Side-chain replacements in a minibinder against a Wzt C-terminal domain

The target, a Wzt C-terminal domain-containing protein from unclassified Candidatus Melainabacteria, possibly only one domain of it: MVSPSLLPRHNIGAICSQVSFDKVTHAVHLLNIQNVFQTPTLPATLSQFVVANQWTNAQGNFLQQLEIYTPSGQLLAERKNQFTITSSPPISCHWCIDSFSMMLTLRETGVYFVTISIGRLEGPMESVCNIPFECRLVPVQSAG

The starting binder, 90 residues long: MDLSLKEKLELLEKAEKEGSNISLDEMKMGGKDSVERFVTVEVNNLQVSVPLTKEEFEELLKIEKEKGAEKLVEEALKLMKEKVKEAIKQ

The predicted pose of the binder on its target:
Amino acid sequence: MVSPSLLPRHNIGAICSQVSFDKVTHAVHLLNIQNVFQTPTLPATLSQFVVANQWTNAQGNFLQQLEIYTPSGQLLAERKNQFTITSSPPISCHWCIDSFSMMLTLRETGVYFVTISIGRLEGPMESVCNIPFECRLVPVQSAG
Amino acid sequence: MDLSLKEKLELLEKAEKEGSNISLDEMKMGGKDSVERFVTVEVNNLQVSVPLTKEEFEELLKIEKEKGAEKLVEEALKLMKEKVKEAIKQ
């Protein structure tokens, strides 16, 4: 029995360089999943940064809110995906594929967070996932 | 996404016949006033996204609110096909 107020299940959340599809099998490829970005200097704009989220096990109209926060707590980026899942259980799914490639400029070292929330349209949002990633400066070559 | 324009059109035509998931998306970068808007159709994991003007995006939201999700999908696919066909003519 599915309650009318049920939200889709968050099955997969990942930061990757690229998402591609097998045109024959329809398999989804999450390429180069990573959580650490090294740079010799700041500020640094990330050339490949895609956030992929798979939502399953519900039909209806939903809102995903994706927010990226800096280590100091500033909102770096946000994305809202108002989506409809039309396929019926037992397997109904939708991918939110949100590219920030060439757009996300890091100005601090430390741990950033991608925060994922889900809700019904005009309903309350529920936080379901918090994906950390780190920006590290490449060490100056040691005197060795 | 690796789909050619022709493959994108084929996916949109498949979506009309078989049904699809649809997403209306907005993106805003911190410190900027501009908002980028998109509509995305998904059929069996494969996706086509098309950028929208603010006016197009708001019209689709209005259609969903007033006439429901089924009408939204119909009008979104019509708009997306028009944009892909125009791009093919280039």
């Amino acid at each position: 029995m599915v309650s009318p107020s049920l939200l889709p299940r968050h099955n997969i959340g990942a930061i990757c360089s690229q998402v591609s599809f097998d045109k024959v099998t329809h398999a989804v490829h999450l390429l180069n999943i990573q959580n650490v970005f090294q740079t010799p200097t700041l500020p640094a704009t990330l050339s490949q940064f895609v956030v992929a989220n798979q939502w399953t096990n519900a039909q209806g109209n939903f809102l995903q809110q994706l927010e990226i926060y800096t280590p100091s707590g500033q909102l770096l980026a946000e994305r809202k995906n108002q989506f409809t899942i039309t396929s019926s259980p037992p397997i109904s799914c939708h991918w939110c594929i949100d590219s920030f490639s060439m757009m996300l400029t890091l100005r601090e070292t430390g741990v950033y967070f991608v925060t994922i929330s889900i809700g019904r349209l005009e309903g309350p949002m529920e936080s379901v996932c918090n994906i950390p990633f780190e920006c590290r400066l490449v060490p100056v070559q040691s005197a060795g | 996404m690796d789909l050619s324009l022709k493959e994108k059109l084929e996916l949109l035509e498949k979506a009309e016949k078989e049904g699809s998931n649809i997403s209306l998306d907005e993106m805003k970068m911190g410190g900027k006033d501009s908002v980028e808007r998109f509509v995305t159709v998904e059929v069996n994991n494969l996706q086509v996204s098309v950028p929208l003007t603010k006016e197009e995006f708001e019209e689709l939201l209005k259609i969903e609110k007033e006439k429901g999700a089924e009408k939204l999908v119909e009008e979104a696919l019509k708009l997306m096909k028009e944009k892909v066909k125009e791009a093919i003519k280039q």

The site consisted mostly of strands. Binder residues 22 to 30 ran antiparallel to the target's segment from Leu76 to Thr84, joined to it by backbone hydrogen bonds. Binder residues 42 to 47 met the target's Phe21, His26, Val28, His94 and Trp95, while the binder's N-terminal region reached target Phe21 and Lys23.

All structures and outcomes here were computed rather than measured, so real binding may differ. Each mutant was made from, and compared with, the best design so far, called the template.

(1) Ile22→Lys was predicted to destabilize the complex greatly. Ile22, in the binder's first strand, had paired through its backbone with target Thr84, whereas lysine kept no steady contact. The pose shifted, and hydrogen bonds to target Thr86, His26 and Gln82 disappeared. Branched isoleucine favors a strand conformation, so it may have supported the pairing indirectly.

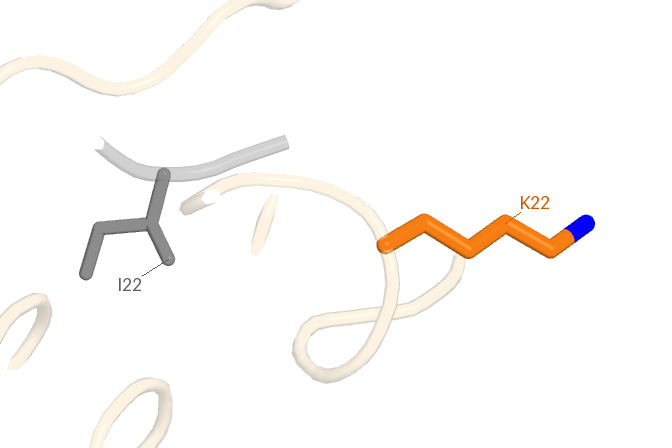
Ile22→Lys, with the old binder laid onto the new pose and no target residue near enough to draw; close-ups show old side chains in gray, new ones in orange and target residues in blue. In every panel, a dashed line is a polar contact in that particular model; some don't hold up in repeat predictions, and the text doesn't count them.

(2) Lys28→Ile + Glu42→Asp scored far below the template. Position 28 kept its backbone pairing with target Glu78. In the binder's second strand, Glu42 had packed against and hydrogen-bonded to target His94 and bonded to the Trp95 backbone; the shorter aspartate hardly reached either. Lost reach was a plausible cause, though the two replacements were not separated.

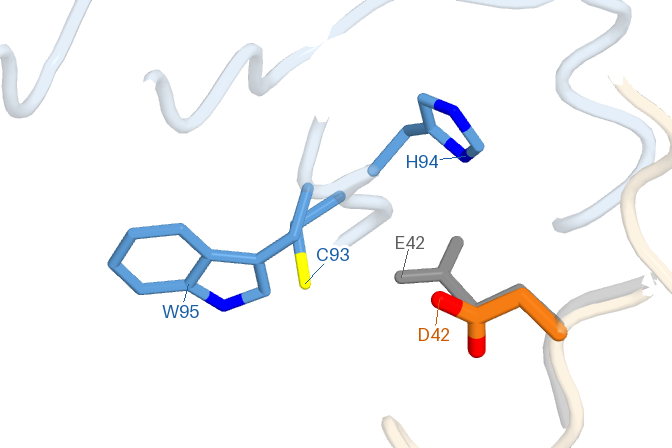
Glu42→Asp, with target Cys93, His94 and Trp95.

(3) Lys28→His was expected to hurt badly. The backbone pairing with target Glu78 survived, but binder Glu42 lost its packing on His94 and its bond to Trp95. The local contacts did not explain so large a drop.

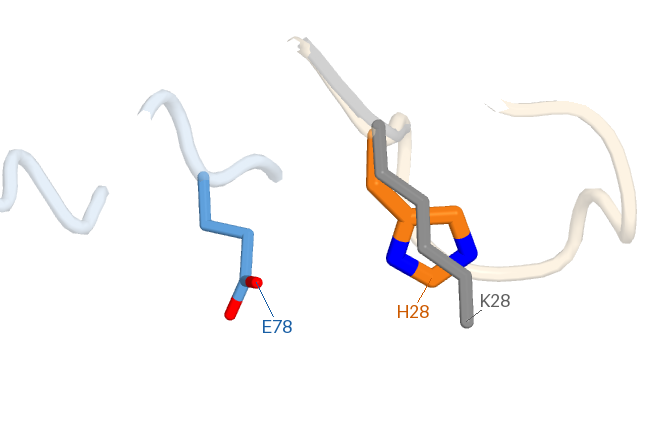
Lys28→His, with target Glu78.

(4) Asp2→Asn + Met27→Gln was predicted to stabilize the complex and became the template. In the N-terminal loop, Asp2 had only grazed the target, whereas Asn2 made a backbone hydrogen bond to Lys23. Met27, in the first strand, had lain against target Arg79, Phe100 and Met103. Glutamine gave up Met103 but added hydrogen bonds to Arg79 and the Ser99 backbone. Its amide seemed suited to this partly polar patch, although either replacement could have supplied the gain.

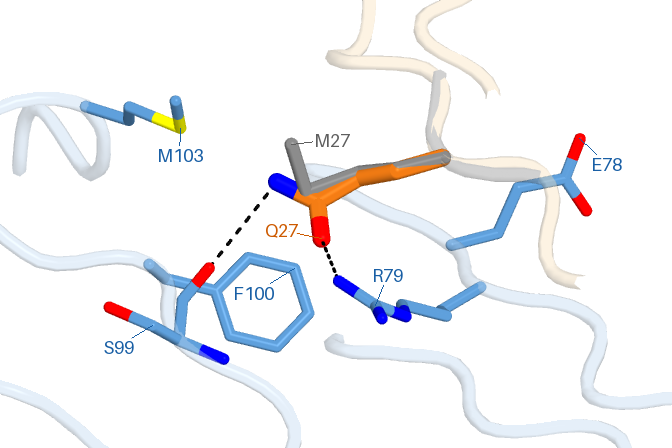
Met27→Gln, with target Glu78, Arg79, Ser99, Phe100 and Met103.

(5) Glu42→Gln was inferior by the score. Glutamine retained the bond to the target's Trp95 backbone but lost His94, and nearby binder Asn44 lost its hydrogen bonds to target His26. Since glutamine matches glutamate in length, the carboxylate itself probably mattered beside His94.

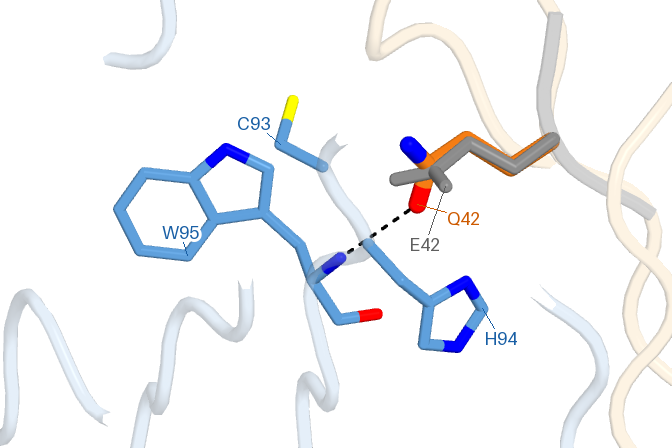
Glu42→Gln, with target Cys93, His94 and Trp95.

(6) Asn44→Pro was expected to hurt severely. Asn44, in the loop between the binder's second and third strands, had packed on target His26 and hydrogen-bonded to it through both backbone and side chain. With proline, the binder could not be placed reliably. Proline lacks a backbone NH and restricts the chain, either of which may have spoiled this turn.

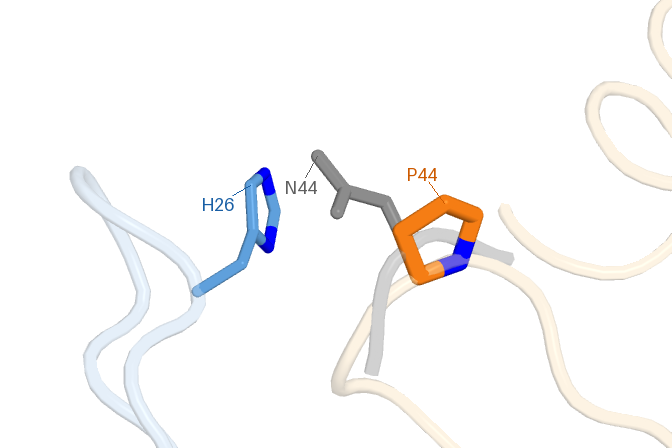
Asn44→Pro, with target His26.

(7) Glu7→Asp + Leu24→Met fell far below the template in score. In the first helix, Asp7 kept the salt bridge to target Lys23 but not the packing against it. Met24 paired with the target's Gln82 backbone as leucine had. Binder Gln27, Glu42 and Asn44 also lost contacts, suggesting a wider disturbance that could not be assigned to either replacement.

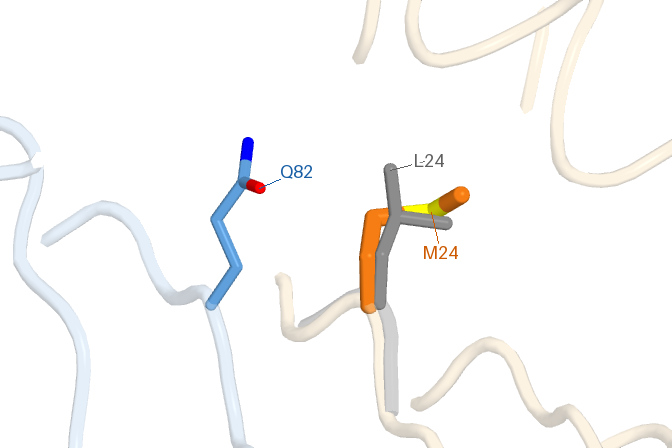
Leu24→Met, with target Gln82.

(8) Glu64→Arg was expected to help, and it was carried forward into the template. From the binder's second helix, glutamate had offered only a hydrogen bond to target Gln82. Arginine also made such a bond and added packing against Gln82 and Leu121. Its longer side chain probably helped by covering surface that glutamate had left open.

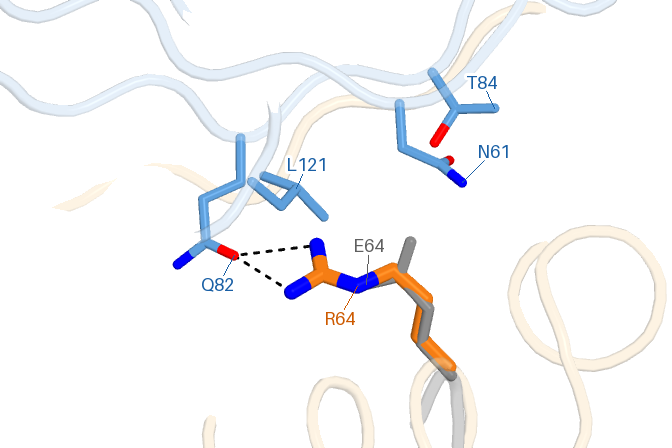
Glu64→Arg, with target Asn61, Gln82, Thr84 and Leu121.

(9) Asn44→Gln scored about level with the template and was not kept. Glutamine preserved the backbone bond and packing with target His26 and added a side-chain hydrogen bond, which asparagine lacked in this template. The loop apparently accepted either amide, and the extra bond brought no evident benefit.

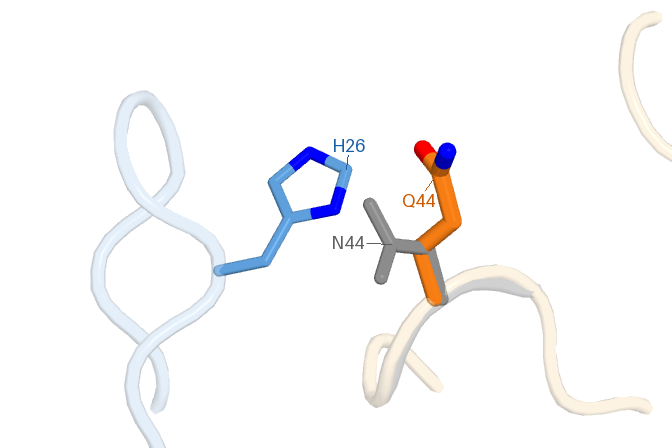
Asn44→Gln, with target His26.

(10) Asp25→Asn was predicted to destabilize the complex. Asp25, midway along the first strand, had formed a salt bridge with target Arg79, a hydrogen bond with Asn81, and packing with both. Asparagine kept only the hydrogen bond, and binder Gln27, Asn44 and Arg64 lost contacts too. Attraction to Arg79 seemingly outweighed any repulsion from the target's nearby Asp98.

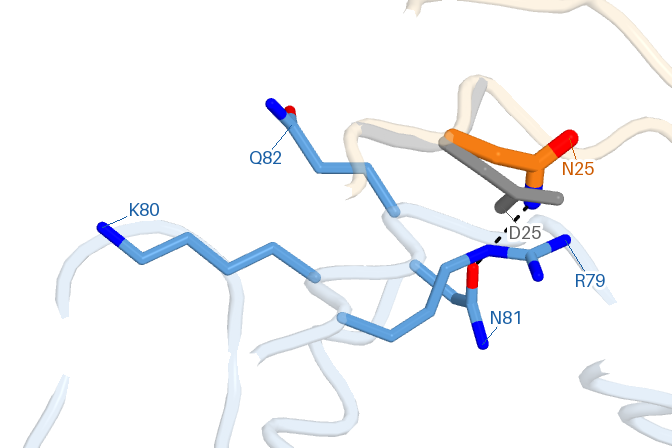
Asp25→Asn, with target Arg79, Lys80, Asn81 and Gln82.

(11) Arg64→Ser was far inferior by the score. Serine scarcely reached target Gln82, giving up arginine's hydrogen bond and its packing there and on Leu121. Binder Ser23 gained a bond to the Gln82 backbone, but contacts with target Lys23 and Thr86 were lost. This helix position appeared to need a long side chain to span the gap.

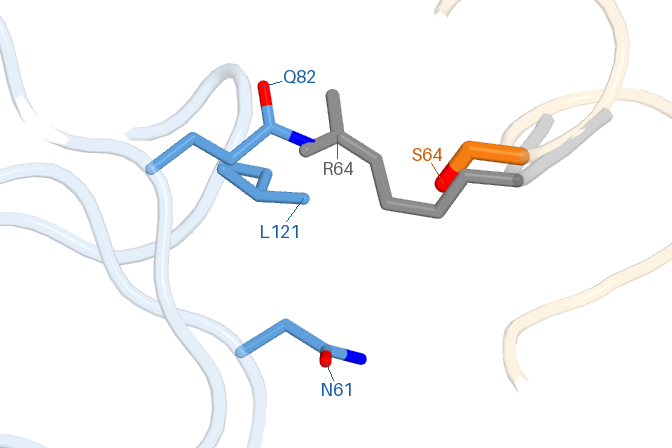
Arg64→Ser, with target Asn61, Gln82 and Leu121.

(12) Gln27→Ala + Gln47→Glu was predicted to destabilize the complex markedly. Alanine still touched target Arg79 but lost Phe100 and the hydrogen bonds to Arg79 and Ser99. In the third strand, Gln47 had packed on target Phe21 and bonded to the Trp95 backbone; glutamate, which cannot donate such a bond when charged, made little contact. Binder Leu3 and Glu7 also let go of target Lys23. Either replacement could have been responsible.

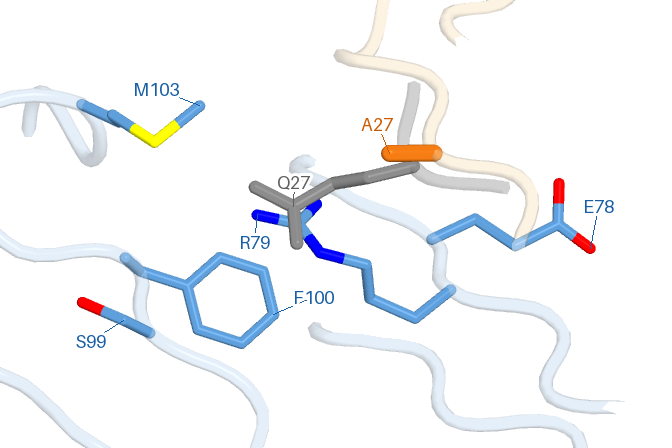
Gln27→Ala, with target Glu78, Arg79, Ser99, Phe100 and Met103.

(13) Lys28→Arg left the score essentially unchanged, and the template stayed. Arginine maintained the backbone pairing with target Glu78 and added a salt bridge to it. Exposed ion pairs often contribute little because water competes for them. With histidine faring poorly here, the position seemed to prefer a long, positive side chain.

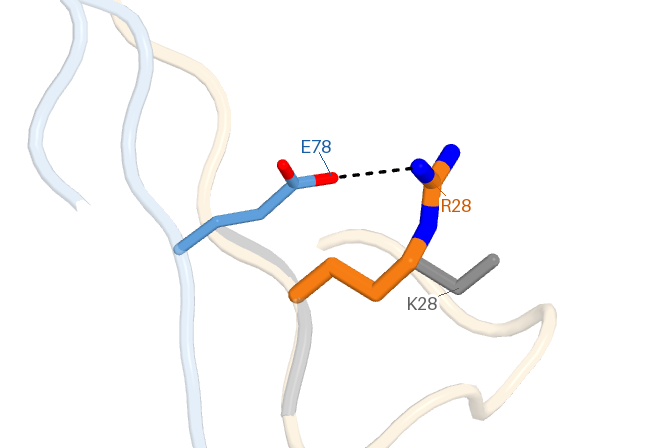
Lys28→Arg, with target Glu78.

(14) Ser23→Tyr scored well below the template. The small serine in the binder's first strand had sat against target Phe83, and with tyrosine no dependable arrangement of the complex emerged. The ring was probably too large for the space beside the paired strands.

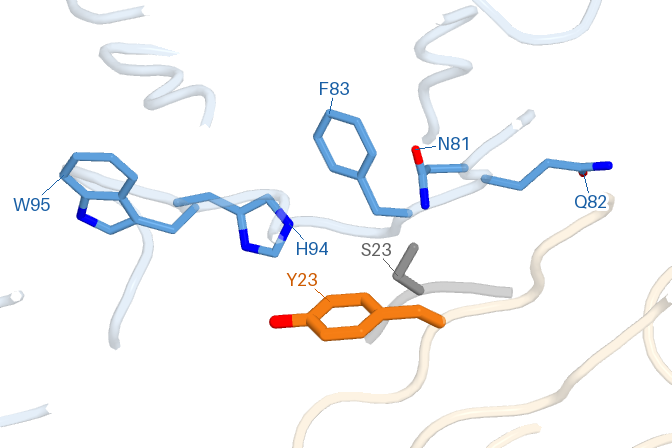
Ser23→Tyr, with target Asn81, Gln82, Phe83, His94 and Trp95.

(15) Glu26→Gln was expected neither to help nor to hurt appreciably, and was not adopted. Both residues paired through the backbone with target Lys80. Neighboring binder Asp25 no longer packed on Arg79 but also no longer lay close to the like-charged Asp98. Unlike the charge at position 25, this one appeared dispensable.

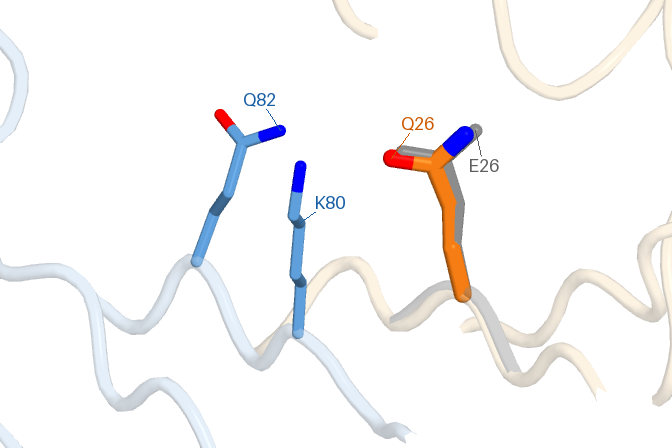
Glu26→Gln, with target Lys80 and Gln82.

(16) Leu24→Val + Arg64→Glu scored below the template. Valine retained the backbone pairing with target Gln82. Glutamate hydrogen-bonded to Gln82 but lacked arginine's packing on it and on Leu121, and binder Met1 lost target Phe21. Undoing the replacement from mutant 8 probably accounted for some of the decline, while valine's own effect remained unknown.

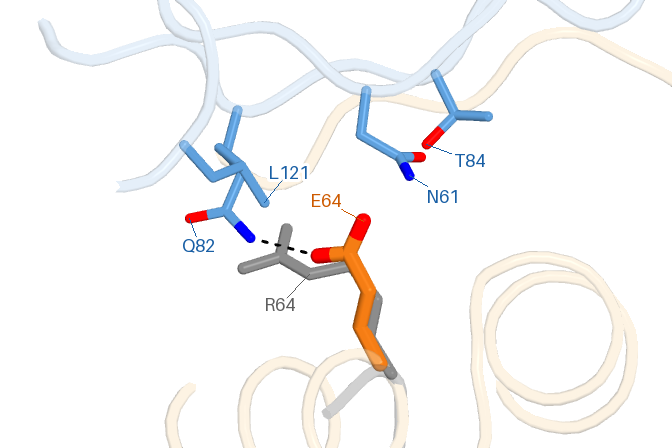
Arg64→Glu, with target Asn61, Gln82, Thr84 and Leu121.

The best design overall was mutant 8, carrying Asp2→Asn + Met27→Gln + Glu64→Arg. It scored far above the starting binder, and its interface was predicted with confidence.

Its sequence: MNLSLKEKLELLEKAEKEGSNISLDEQKMGGKDSVERFVTVEVNNLQVSVPLTKEEFEELLKIRKEKGAEKLVEEALKLMKEKVKEAIKQ

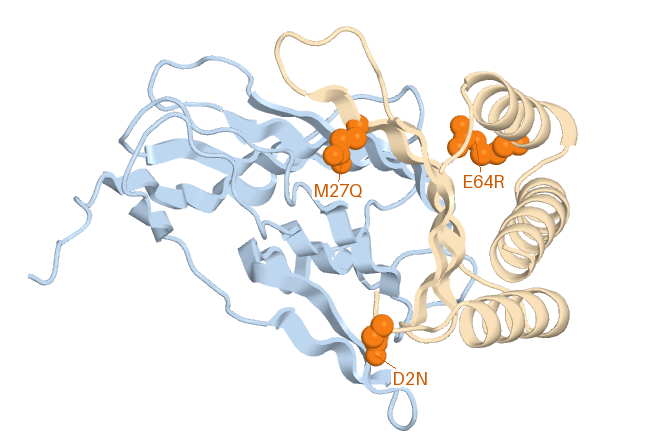
The whole final complex, with the target in pale blue, the binder in pale orange and side chains that differ from the start as orange spheres.

For this target, the predictions favored a binder strand paired along target Leu76 to Thr84. On that strand they favored isoleucine at binder position 22, a small residue at 23 against target Phe83, an acid at 25 facing Arg79, and lysine or arginine at 28 beside Glu78. Position 26 accepted glutamate or glutamine. Glutamine at 27, between target Arg79, Ser99 and Phe100, was favored together with Asn2, though neither was tested alone.

Away from that strand, the predictions favored glutamate at binder position 42 for target His94 and Trp95, either amide at 44 for His26, and arginine at 64 to reach Gln82 and Leu121. They disfavored lysine at 22, a bulky ring at 23, histidine at 28, proline at 44, loss of the charge at 25 or 42, and a short side chain at 64.